# Reading a minibinder interface on a DUF7684 protein, substitution by substitution

An arginine stands out on the surface of this target, a positive charge in a site otherwise crowded with aspartates and glutamates. It shares a helix with a methionine and two tryptophans, and a tyrosine sits in an acidic loop nearby. The target is a DUF7684 domain-containing protein from Oxalobacteraceae, and the sequence here may be one domain of it.

Target sequence: MQAHKAHYLQLRPHDALPDLKHLAPFMAVVVIDDDSDEMWRWDVARWLVDSGCRYMLAWGKECASWNEAVEDAALEAFDYEDVAPEQSVLTTAHEDEDLDEVFWFARHRASHPALRFSTAVILHVAMRGRPDELLAQFADA

Starting minibinder, 73 residues: VILSKSGKREERKEKLKEKRLKVAAEWLRENIAKHGLEETARMVEEAYEKGFNKVVAVLLEAVERMKRRGRIQ

Predicted complex (target, then binder):
């Protein structure tokens, strides 16, 4: 059963990162409209992993760098050890796809070997928010 | 050569540490050159106030390595 409930959160470099631990475990679809500082991506990635994100799907500007940041954060969070399947954090970077395709993949195909996700968080990396558009687009995928 | 389990763990840790220190050192050099030491220090202090302690720790270690190489005081 893929995510039935979507949450929207806009992320800007100056904003504090809210507590999402009550949603754990969750999948995150990171929609990247704007460039970002690499060290800020490290902080967001750590926060995602520590908050209980266990599948991160990235789309947009430099989405592969966001993947790398989350992969690195997961290594750090588990002290660089091999982890049990339920602790593993999956990442996918969707470089040559439309956002509709990524939302469809998140809702219908994305799976984790040990976890089921009832919650998806749309993390919108943008100076200008698009909450209604992205939530409707995710719901219609 | 087959790395042991503890050797693989240590290799992963060192690789990530070195990658992050390179990024931090480049950030420091760029910002000191563009904005001066005082403004760069203010940016680091702001990161600390916002709770980004691990980023601050990497930046401080990068400064220590630059001092050992004689590149800053």
């Amino acid at each position: 059963m893929q995510a039935h409930k979507a949450h929207y959160l806009q992320l800007r470099p100056h904003d504090a990162l809210p507590d999402l631990k009550h949603l754990a475990p969750f999948m995150a679809v990171v929609v990247i409209d704007d460039d970002s500082d690499e060290m800020w991506r490290w902080d967001v990635a750590r926060w995602l992993v520590d908050s209980g994100c266990r599948y991160m799907l990235a789309w947009g500007k430099e989405c592969a760098s966001w993947n790398e940041a989350v992969e690195d954060a997961a290594l750090e969070a588990f002290d660089y050890e091999d982890v049990a399947p339920e602790q593993s954090v999956l990442t996918t970077a969707h470089e040559d796809e439309d956002l509709d395709e990524v939302f469809w993949f998140a809702r219908h195909r994305a799976s984790h070997p040990a976890l089921r996700f009832s919650t998806a968080v749309i993390l919108h990396v943008a100076m200008r928010g698009r909450p209604d558009e992205l939530l409707a687009q995710f719901a219609d995928a | 050569v087959i790395l042991s389990k503890s050797g693989k763990r240590e290799e992963r840790k060192e690789k990530l540490k070195e990658k992050r220190l390179k990024v931090a050192a480049e950030w420091l050099r760029e910002n000191i050159a563009k904005h001066g030491l005082e403004e760069t220090a203010r940016m680091v202090e702001e990161a600390y106030e916002k709770g980004f302690n691990k980023v601050v720790a990497v930046l401080l270690e990068a400064v220590e390595r630059m001092k050992r190489r004689g590149r800053i005081q």

Every structure and every shift in binding described here comes from computation, not experiment.

In the starting design, the binder's first helix stretches from the target's loop around Tyr80 to the target helix that carries Met39, Trp42, Asp43 and that arginine, Arg46. The binder's third helix and the loop leading into it meet the same target helix. Each round compares a variant with the incumbent, the best design so far, and its substitutions carry forward only if it takes the incumbent's place.

## Round 1: R12L

R12L, in the binder's first helix, is computed to be roughly neutral. Arg12 lies against the target's Tyr80, hydrogen-bonds to its backbone and forms a salt bridge with target Asp82. Leucine can make neither polar contact and only grazes the tyrosine, which suggests that those bonds add little here. The starting design stays.

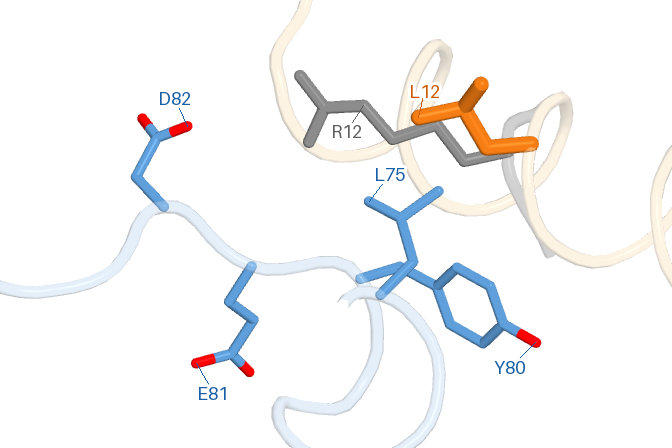
R12L beside target Leu75, Tyr80, Glu81 and Asp82, with the old side chain in gray, the new one in orange and the target's residues in blue. These views use one predicted model apiece and draw its polar contacts as dashes; a bond that most other predictions lack is treated as absent in the text.

## Round 2: F52L

With F52L, in the loop before the third helix, the design is more likely to bind, by the model. Phe52 rests against the target's Asp43, whereas the smaller leucine hardly reaches it. A large nonpolar ring may be a poor neighbor for a carboxylate, though no new contact accounts for the gain. This variant becomes the incumbent.

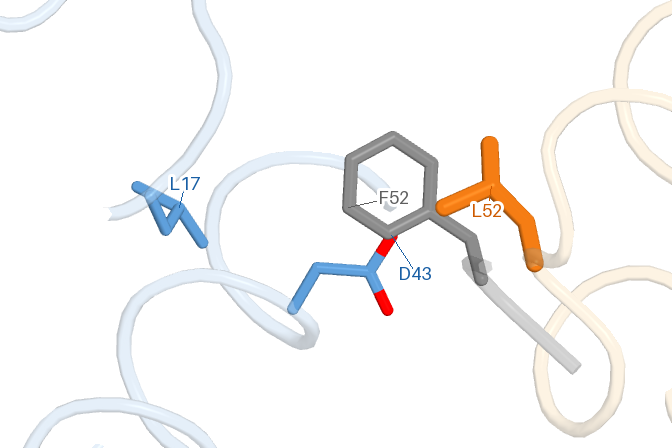
F52L with target Leu17 and Asp43.

## Round 3: L52H and V63A

The pair L52H and V63A is computed to be favorable. Where Leu52 only brushes the target's Asp43, histidine hydrogen-bonds to both that aspartate and target His14. Binder position 63, in the third helix, has no lasting contact with the target as valine or alanine. The polar ring is the more obvious explanation, but the substitutions arrive together and neither can claim the credit. Both carry forward.

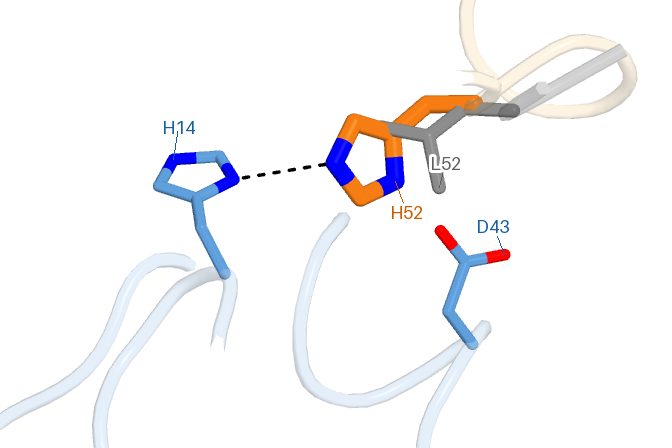
L52H with target His14 and Asp43.

## Round 4: R12K, V55A and L59A

Combining R12K, V55A and L59A makes the design far less likely to bind, by the model. In the incumbent, Val55 and Leu59 of the third helix both press against the target's Met39, while Arg12 holds the acidic loop. The variant cannot be placed reliably on the target, so its contacts are unknown. Stripping nonpolar cover from the methionine is one plausible cause.

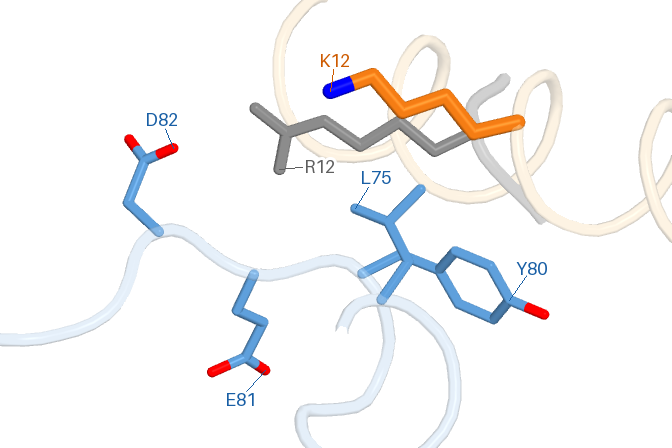
R12K with target Leu75, Tyr80, Glu81 and Asp82.

## Round 5: K19R and L59I

K19R with L59I is computed to be unfavorable. In the first helix, arginine keeps the salt bridges that Lys19 makes with the target's Glu68 and Asp72, and isoleucine stays against target Met39 as leucine does. Elsewhere, the binder's Trp27 loses a hydrogen bond to target Asp37. With the local contacts preserved, the reason for the drop is unclear.

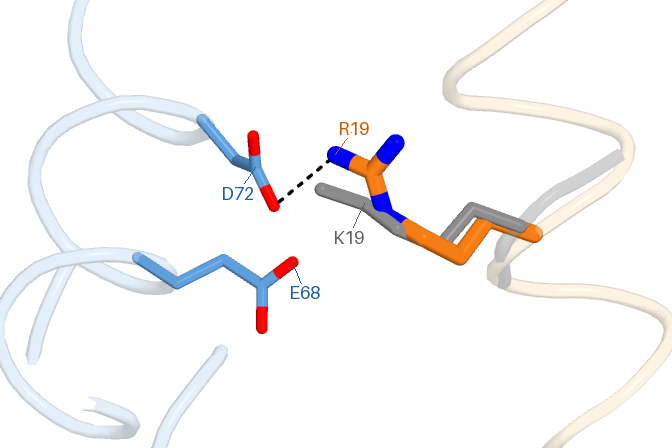
K19R with target Glu68 and Asp72.

## Round 6: R20G and V23N

By the model, binding is much less likely after R20G and V23N. Both original residues sit in the first helix and lean on the target's Trp42, with Arg20 also pairing with target Glu76 and Val23 touching target Glu38. No dependable arrangement emerges for the variant. Glycine removes a side chain and tends to loosen helices, while asparagine puts a polar group beside the tryptophan, so either could be responsible.

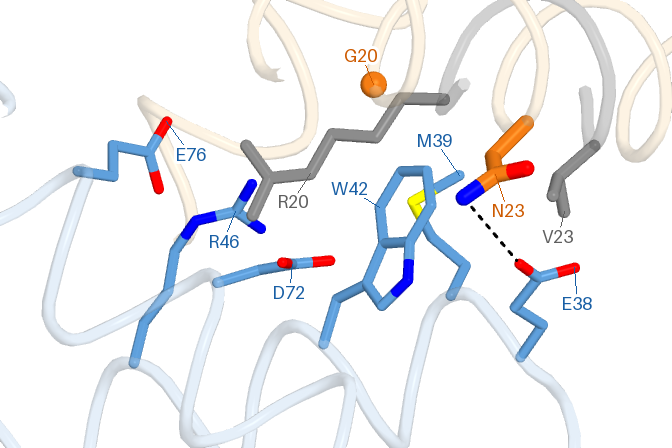
R20G and V23N with target Glu38, Met39, Trp42, Arg46, Asp72 and Glu76.

## Round 7: K54L

K54L, near the start of the third helix, is computed to be unfavorable. Lys54 lies against the target's Arg46, placing like charges close together. Leucine removes that repulsion and touches both Arg46 and target Trp42, which looks like a good local trade.

The cost may lie at the target's acidic loop. There the binder's Arg9 loses its hydrogen bond and salt bridge to Asp79, and its Arg12 loses the bond to the Tyr80 backbone. New contacts, from binder Lys5, Arg9 and Lys13 to target Asp82, Glu81 and Asp79 respectively, apparently do not compensate.

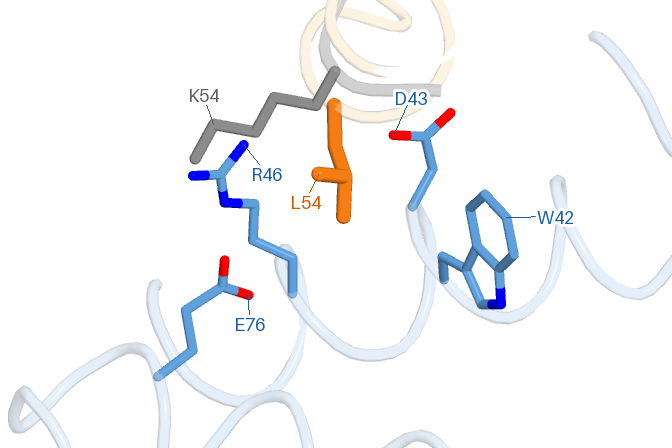
K54L with target Trp42, Asp43, Arg46 and Glu76.

## Round 8: V55A

On its own, V55A leaves the design far less likely to bind, by the model. Valine's branched side chain sits against the target's Met39, and alanine's methyl group scarcely reaches it. With the rest of the incumbent unchanged, the shorter residue seems to leave the methionine poorly covered.

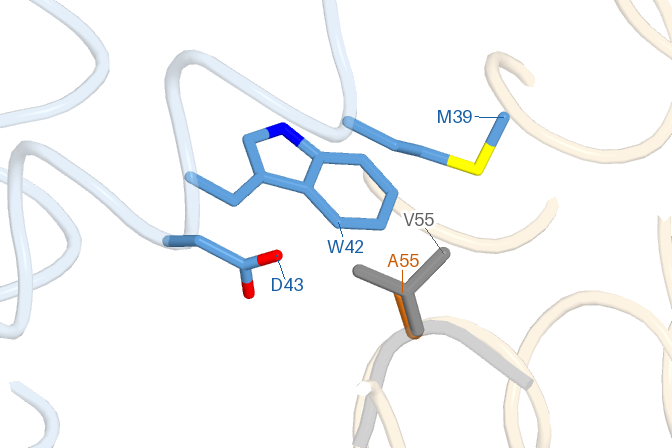
V55A with target Met39, Trp42 and Asp43.

## Round 9: R12K, H52F and V55A

Together, R12K, H52F and V55A are computed to be strongly unfavorable. Lys12 still touches the target's Tyr80 but lacks arginine's polar bonds. Phe52 lies against target His14 and Asp43 without histidine's hydrogen bonds, and Ala55 only skims target Met39 and Asp43. V55A alone causes a large drop, so the share of the other substitutions is uncertain.

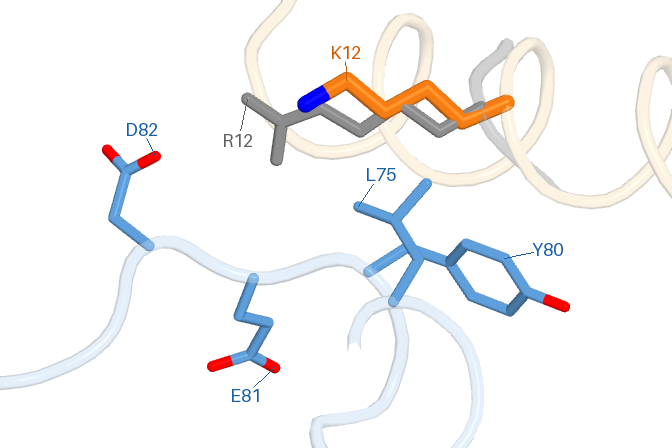
R12K beside target Tyr80, with Leu75, Glu81 and Asp82 also drawn.

## Round 10: R9Y

The model makes R9Y, early in the first helix, much less likely to bind. Arg9 forms a salt bridge and a backbone hydrogen bond with the target's Asp79 while touching target Tyr80. Tyrosine lies along Tyr80 and its neighbor Glu81 and makes neither bond. Round 7 loses the same bonds at a smaller cost, so a bulky, uncharged ring beside this acidic loop may be a problem in itself.

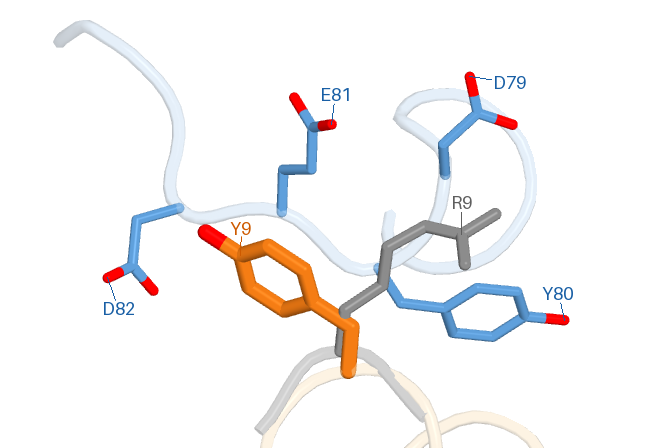
R9Y with target Asp79, Tyr80, Glu81 and Asp82.

## Round 11: K13Y, K54Q and L59F

The computed effect of K13Y, K54Q and L59F is strongly unfavorable. The incumbent's Lys13, Lys54 and Leu59 touch the target's Tyr80, Arg46 and Met39, respectively, so this variant alters sites across the interface. The model finds no trustworthy placement for it. The new aromatic rings may be hard to accommodate, but no single substitution can be blamed.

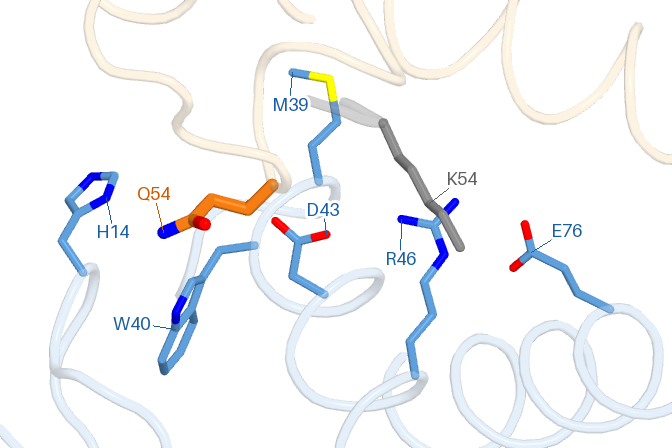
K54Q, with the variant laid onto the earlier design's pose, among target residues including Met39, Asp43, Arg46 and Glu76.

## Round 12: K13N and K54Y

A design carrying K13N and K54Y is less likely to bind, by the model. Asn13 leaves the target's Tyr80 to touch target Glu76 and hydrogen-bond to the backbone of target Leu75. Tyr54 spreads across the target's Trp42, Asp43, Arg46 and Glu76, with a hydrogen bond to Glu76 and a backbone one to Asp43.

The whole binder shifts, and although its Leu16, Arg20 and Val23 find new partners, its Arg9 and Arg12 lose their bonds to the backbone of the acidic loop. Rich contacts in one place may come at the expense of the overall fit.

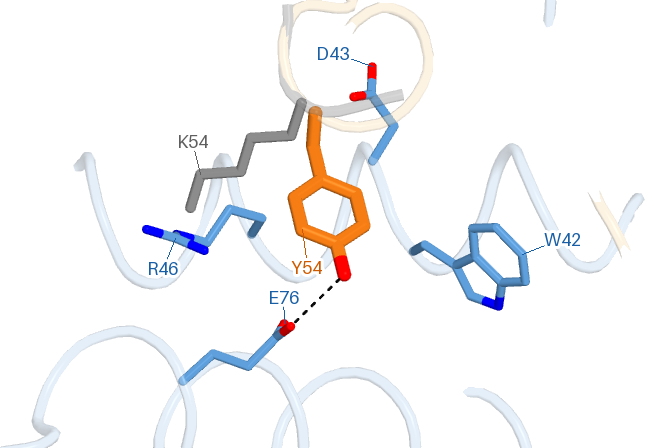
K54Y, with the old binder laid onto the new pose, beside target Trp42, Asp43, Arg46 and Glu76.

## Round 13: L59W

L59W is computed to be unfavorable. Tryptophan touches the target's Met39 just as leucine does, so the contacts do not explain the result. The large, rigid ring may simply fit this spot less well.

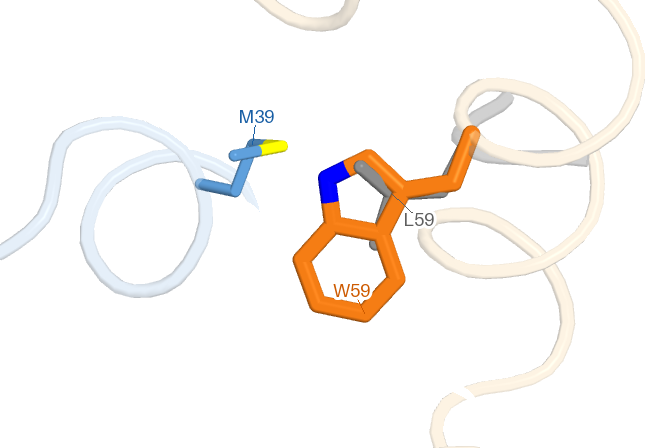
L59W with target Met39.

## Round 14: L59I

With L59I alone, the design is about as likely to bind as the incumbent, by the model, and Leu59 stays. Isoleucine keeps the contact with the target's Met39, while binder Trp27 loses its hydrogen bond to target Asp37. That bond therefore looks dispensable, and the drop in round 5 points to K19R, alone or in combination.

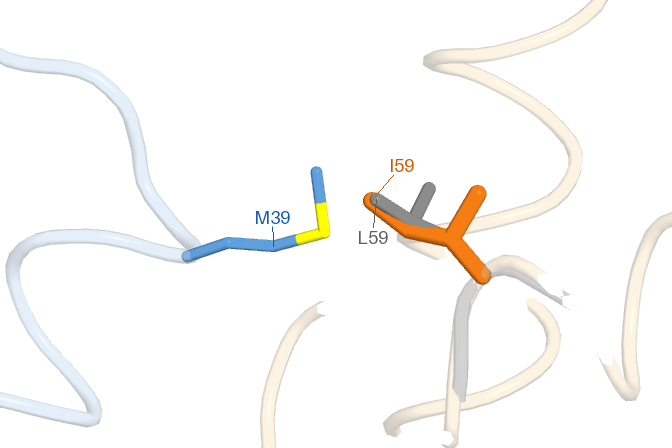
L59I with target Met39.

## Round 15: A24Y and W27Y

A24Y and W27Y, both in the first helix, are computed to be highly unfavorable as a pair. In the incumbent, Ala24 sits at the fringe of the target's Met39, and Trp27 covers that methionine while bonding to target Asp37. The variant's position on the target is too uncertain to read. Tyrosine could crowd the space at 24, cover less at 27, or both.

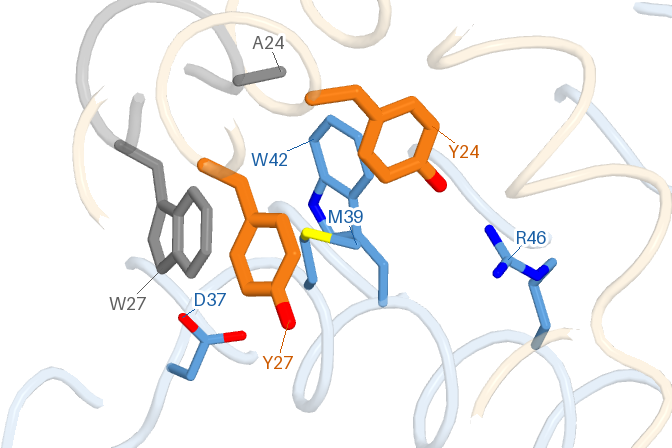
A24Y and W27Y with target Asp37, Met39, Trp42 and Arg46.

## Round 16: R9V, R12Y and R20N

Replacing arginines through R9V, R12Y and R20N makes binding less likely, by the model. Val9 and Tyr12 have no persistent contact with the target, giving up the arginines' hold on the acidic loop. Asn20 stays against the target's Trp42 and hydrogen-bonds to it and to target Glu76, in place of the salt bridge. Other contacts rearrange, with binder Val23 moving from target Trp42 to Met39. Shedding so much positive charge against an acidic surface plausibly contributes.

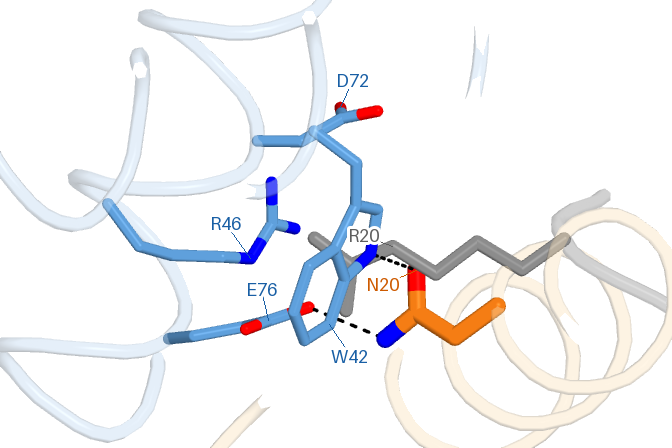
R20N with target Trp42, Arg46, Asp72 and Glu76.

## Round 17: V55I

V55I is computed to make little difference. Isoleucine keeps valine's contact with the target's Met39 and also reaches target Asp43, while binder Lys8 gains a salt bridge to target Asp82. There seems to be room for the extra carbon but no reward for it, and the incumbent stays.

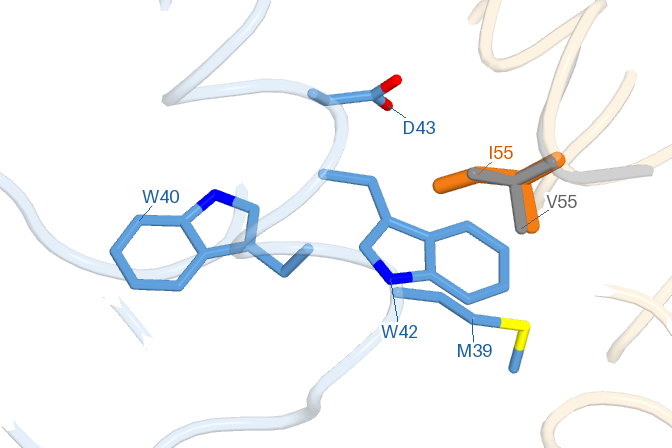
V55I with target Met39, Trp40, Trp42 and Asp43.

## Round 18: R20Y and K54Y

After R20Y and K54Y, the design is far less likely to bind, by the model. Tyr20 remains on the target's Trp42 but has no salt bridge to target Glu76. Tyr54 lies against the target's Asp43, Arg46 and Asp50, hydrogen-bonding with both aspartates. New salt bridges form along the first helix, yet binder Arg9 and Arg12 again lose bonds to the acidic loop. Clearing positive charge away from target Arg46 is evidently not enough.

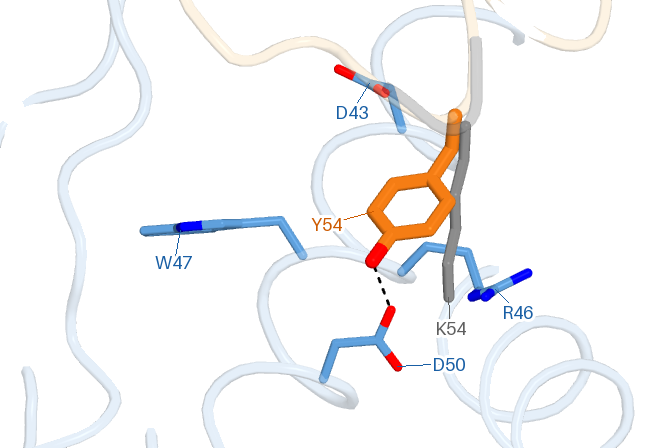
K54Y, with the old binder laid onto the new pose, beside target Asp43, Arg46, Trp47 and Asp50.

## Round 19: R12K, K54L and V55A

The combination of R12K, K54L and V55A is computed to be favorable, and it replaces the incumbent from round 3. Lys12 keeps only the contact with the target's Tyr80. Leu54 rests on target Trp42 and Arg46 without lysine's like charge, and Ala55 now sits properly against target Met39. Binder residues 53, 54 and 55 all make backbone hydrogen bonds to target Asp43, and binder His52 gains contact with target Trp40. The binder's Arg9 and Trp27 lose their bonds to target Asp79 and Asp37.

K54L and V55A are each unfavorable alone, and R12K with V55A fares badly in rounds 4 and 9. One inference is that leucine and alanine together let the start of the third helix settle onto Asp43, since the free backbone NH groups in a helix's first turn suit a carboxylate. No variant isolates the part played by R12K.

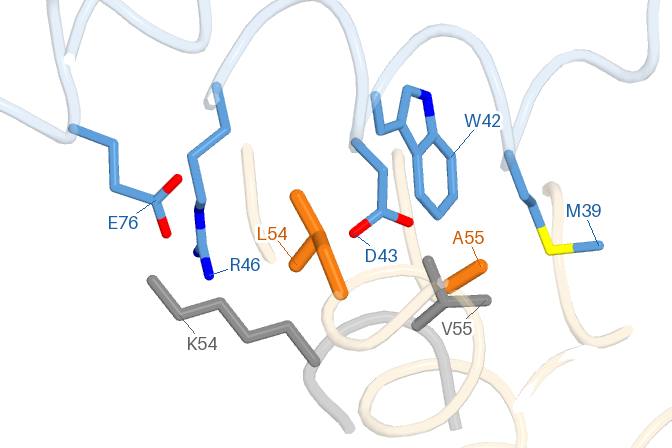
K54L and V55A with target Met39, Trp42, Asp43, Arg46 and Glu76.

## The final design: R12K, F52H, K54L, V55A and V63A

The round 19 variant is the best of the series. By the model, it is far more likely to bind than the starting design, and its interface is predicted with confidence.

Final sequence: VILSKSGKREEKKEKLKEKRLKVAAEWLRENIAKHGLEETARMVEEAYEKGHNLAVAVLLEAAERMKRRGRIQ

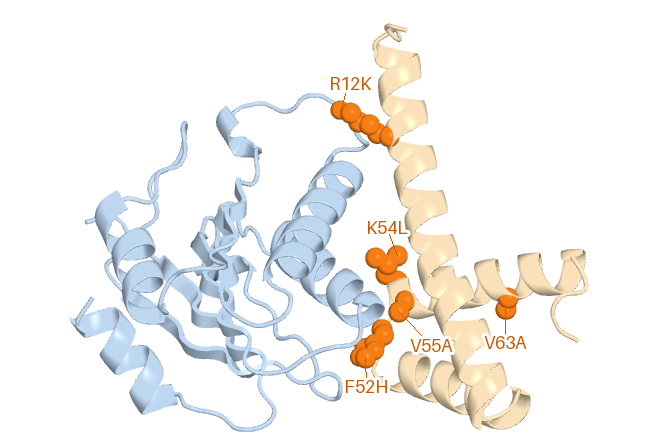
The whole final complex, with the target in pale blue, the binder in pale orange and the side chains that differ from the start as orange spheres.

## What this target wants from a binder

The predictions favor close nonpolar cover for the target's Met39 and Trp42. Binder Trp27, Ala55 and Leu59 surround the methionine, while binder Arg20, Val23, Leu54 and Val58 meet the tryptophan. Position 59 accepts leucine or isoleucine more readily than tryptophan. Positions 54 and 55 are best chosen together: leucine and alanine are favored jointly, alongside Lys12, with the backbone bonded to target Asp43, but neither is favored alone. At binder position 52, the best designs carry histidine, which in the final complex touches target Pro13 and Trp40 and hydrogen-bonds to the proline's backbone.

Along the first helix, the predictions favor positive side chains facing the target's acids, with Lys19 for Glu68 and Asp72, and Arg20 for Glu76. Binder Arg9, Lys12, Lys13 and Leu16 gather around target Tyr80, and position 12 tolerates losing its charge. The predictions weigh against tyrosine at position 9, and against the combinations that put tyrosine at 54, replace Arg20, or change Ala24 and Trp27 together. Throughout, they appear to reward how well the whole binder sits more than the extra contacts of any one large side chain.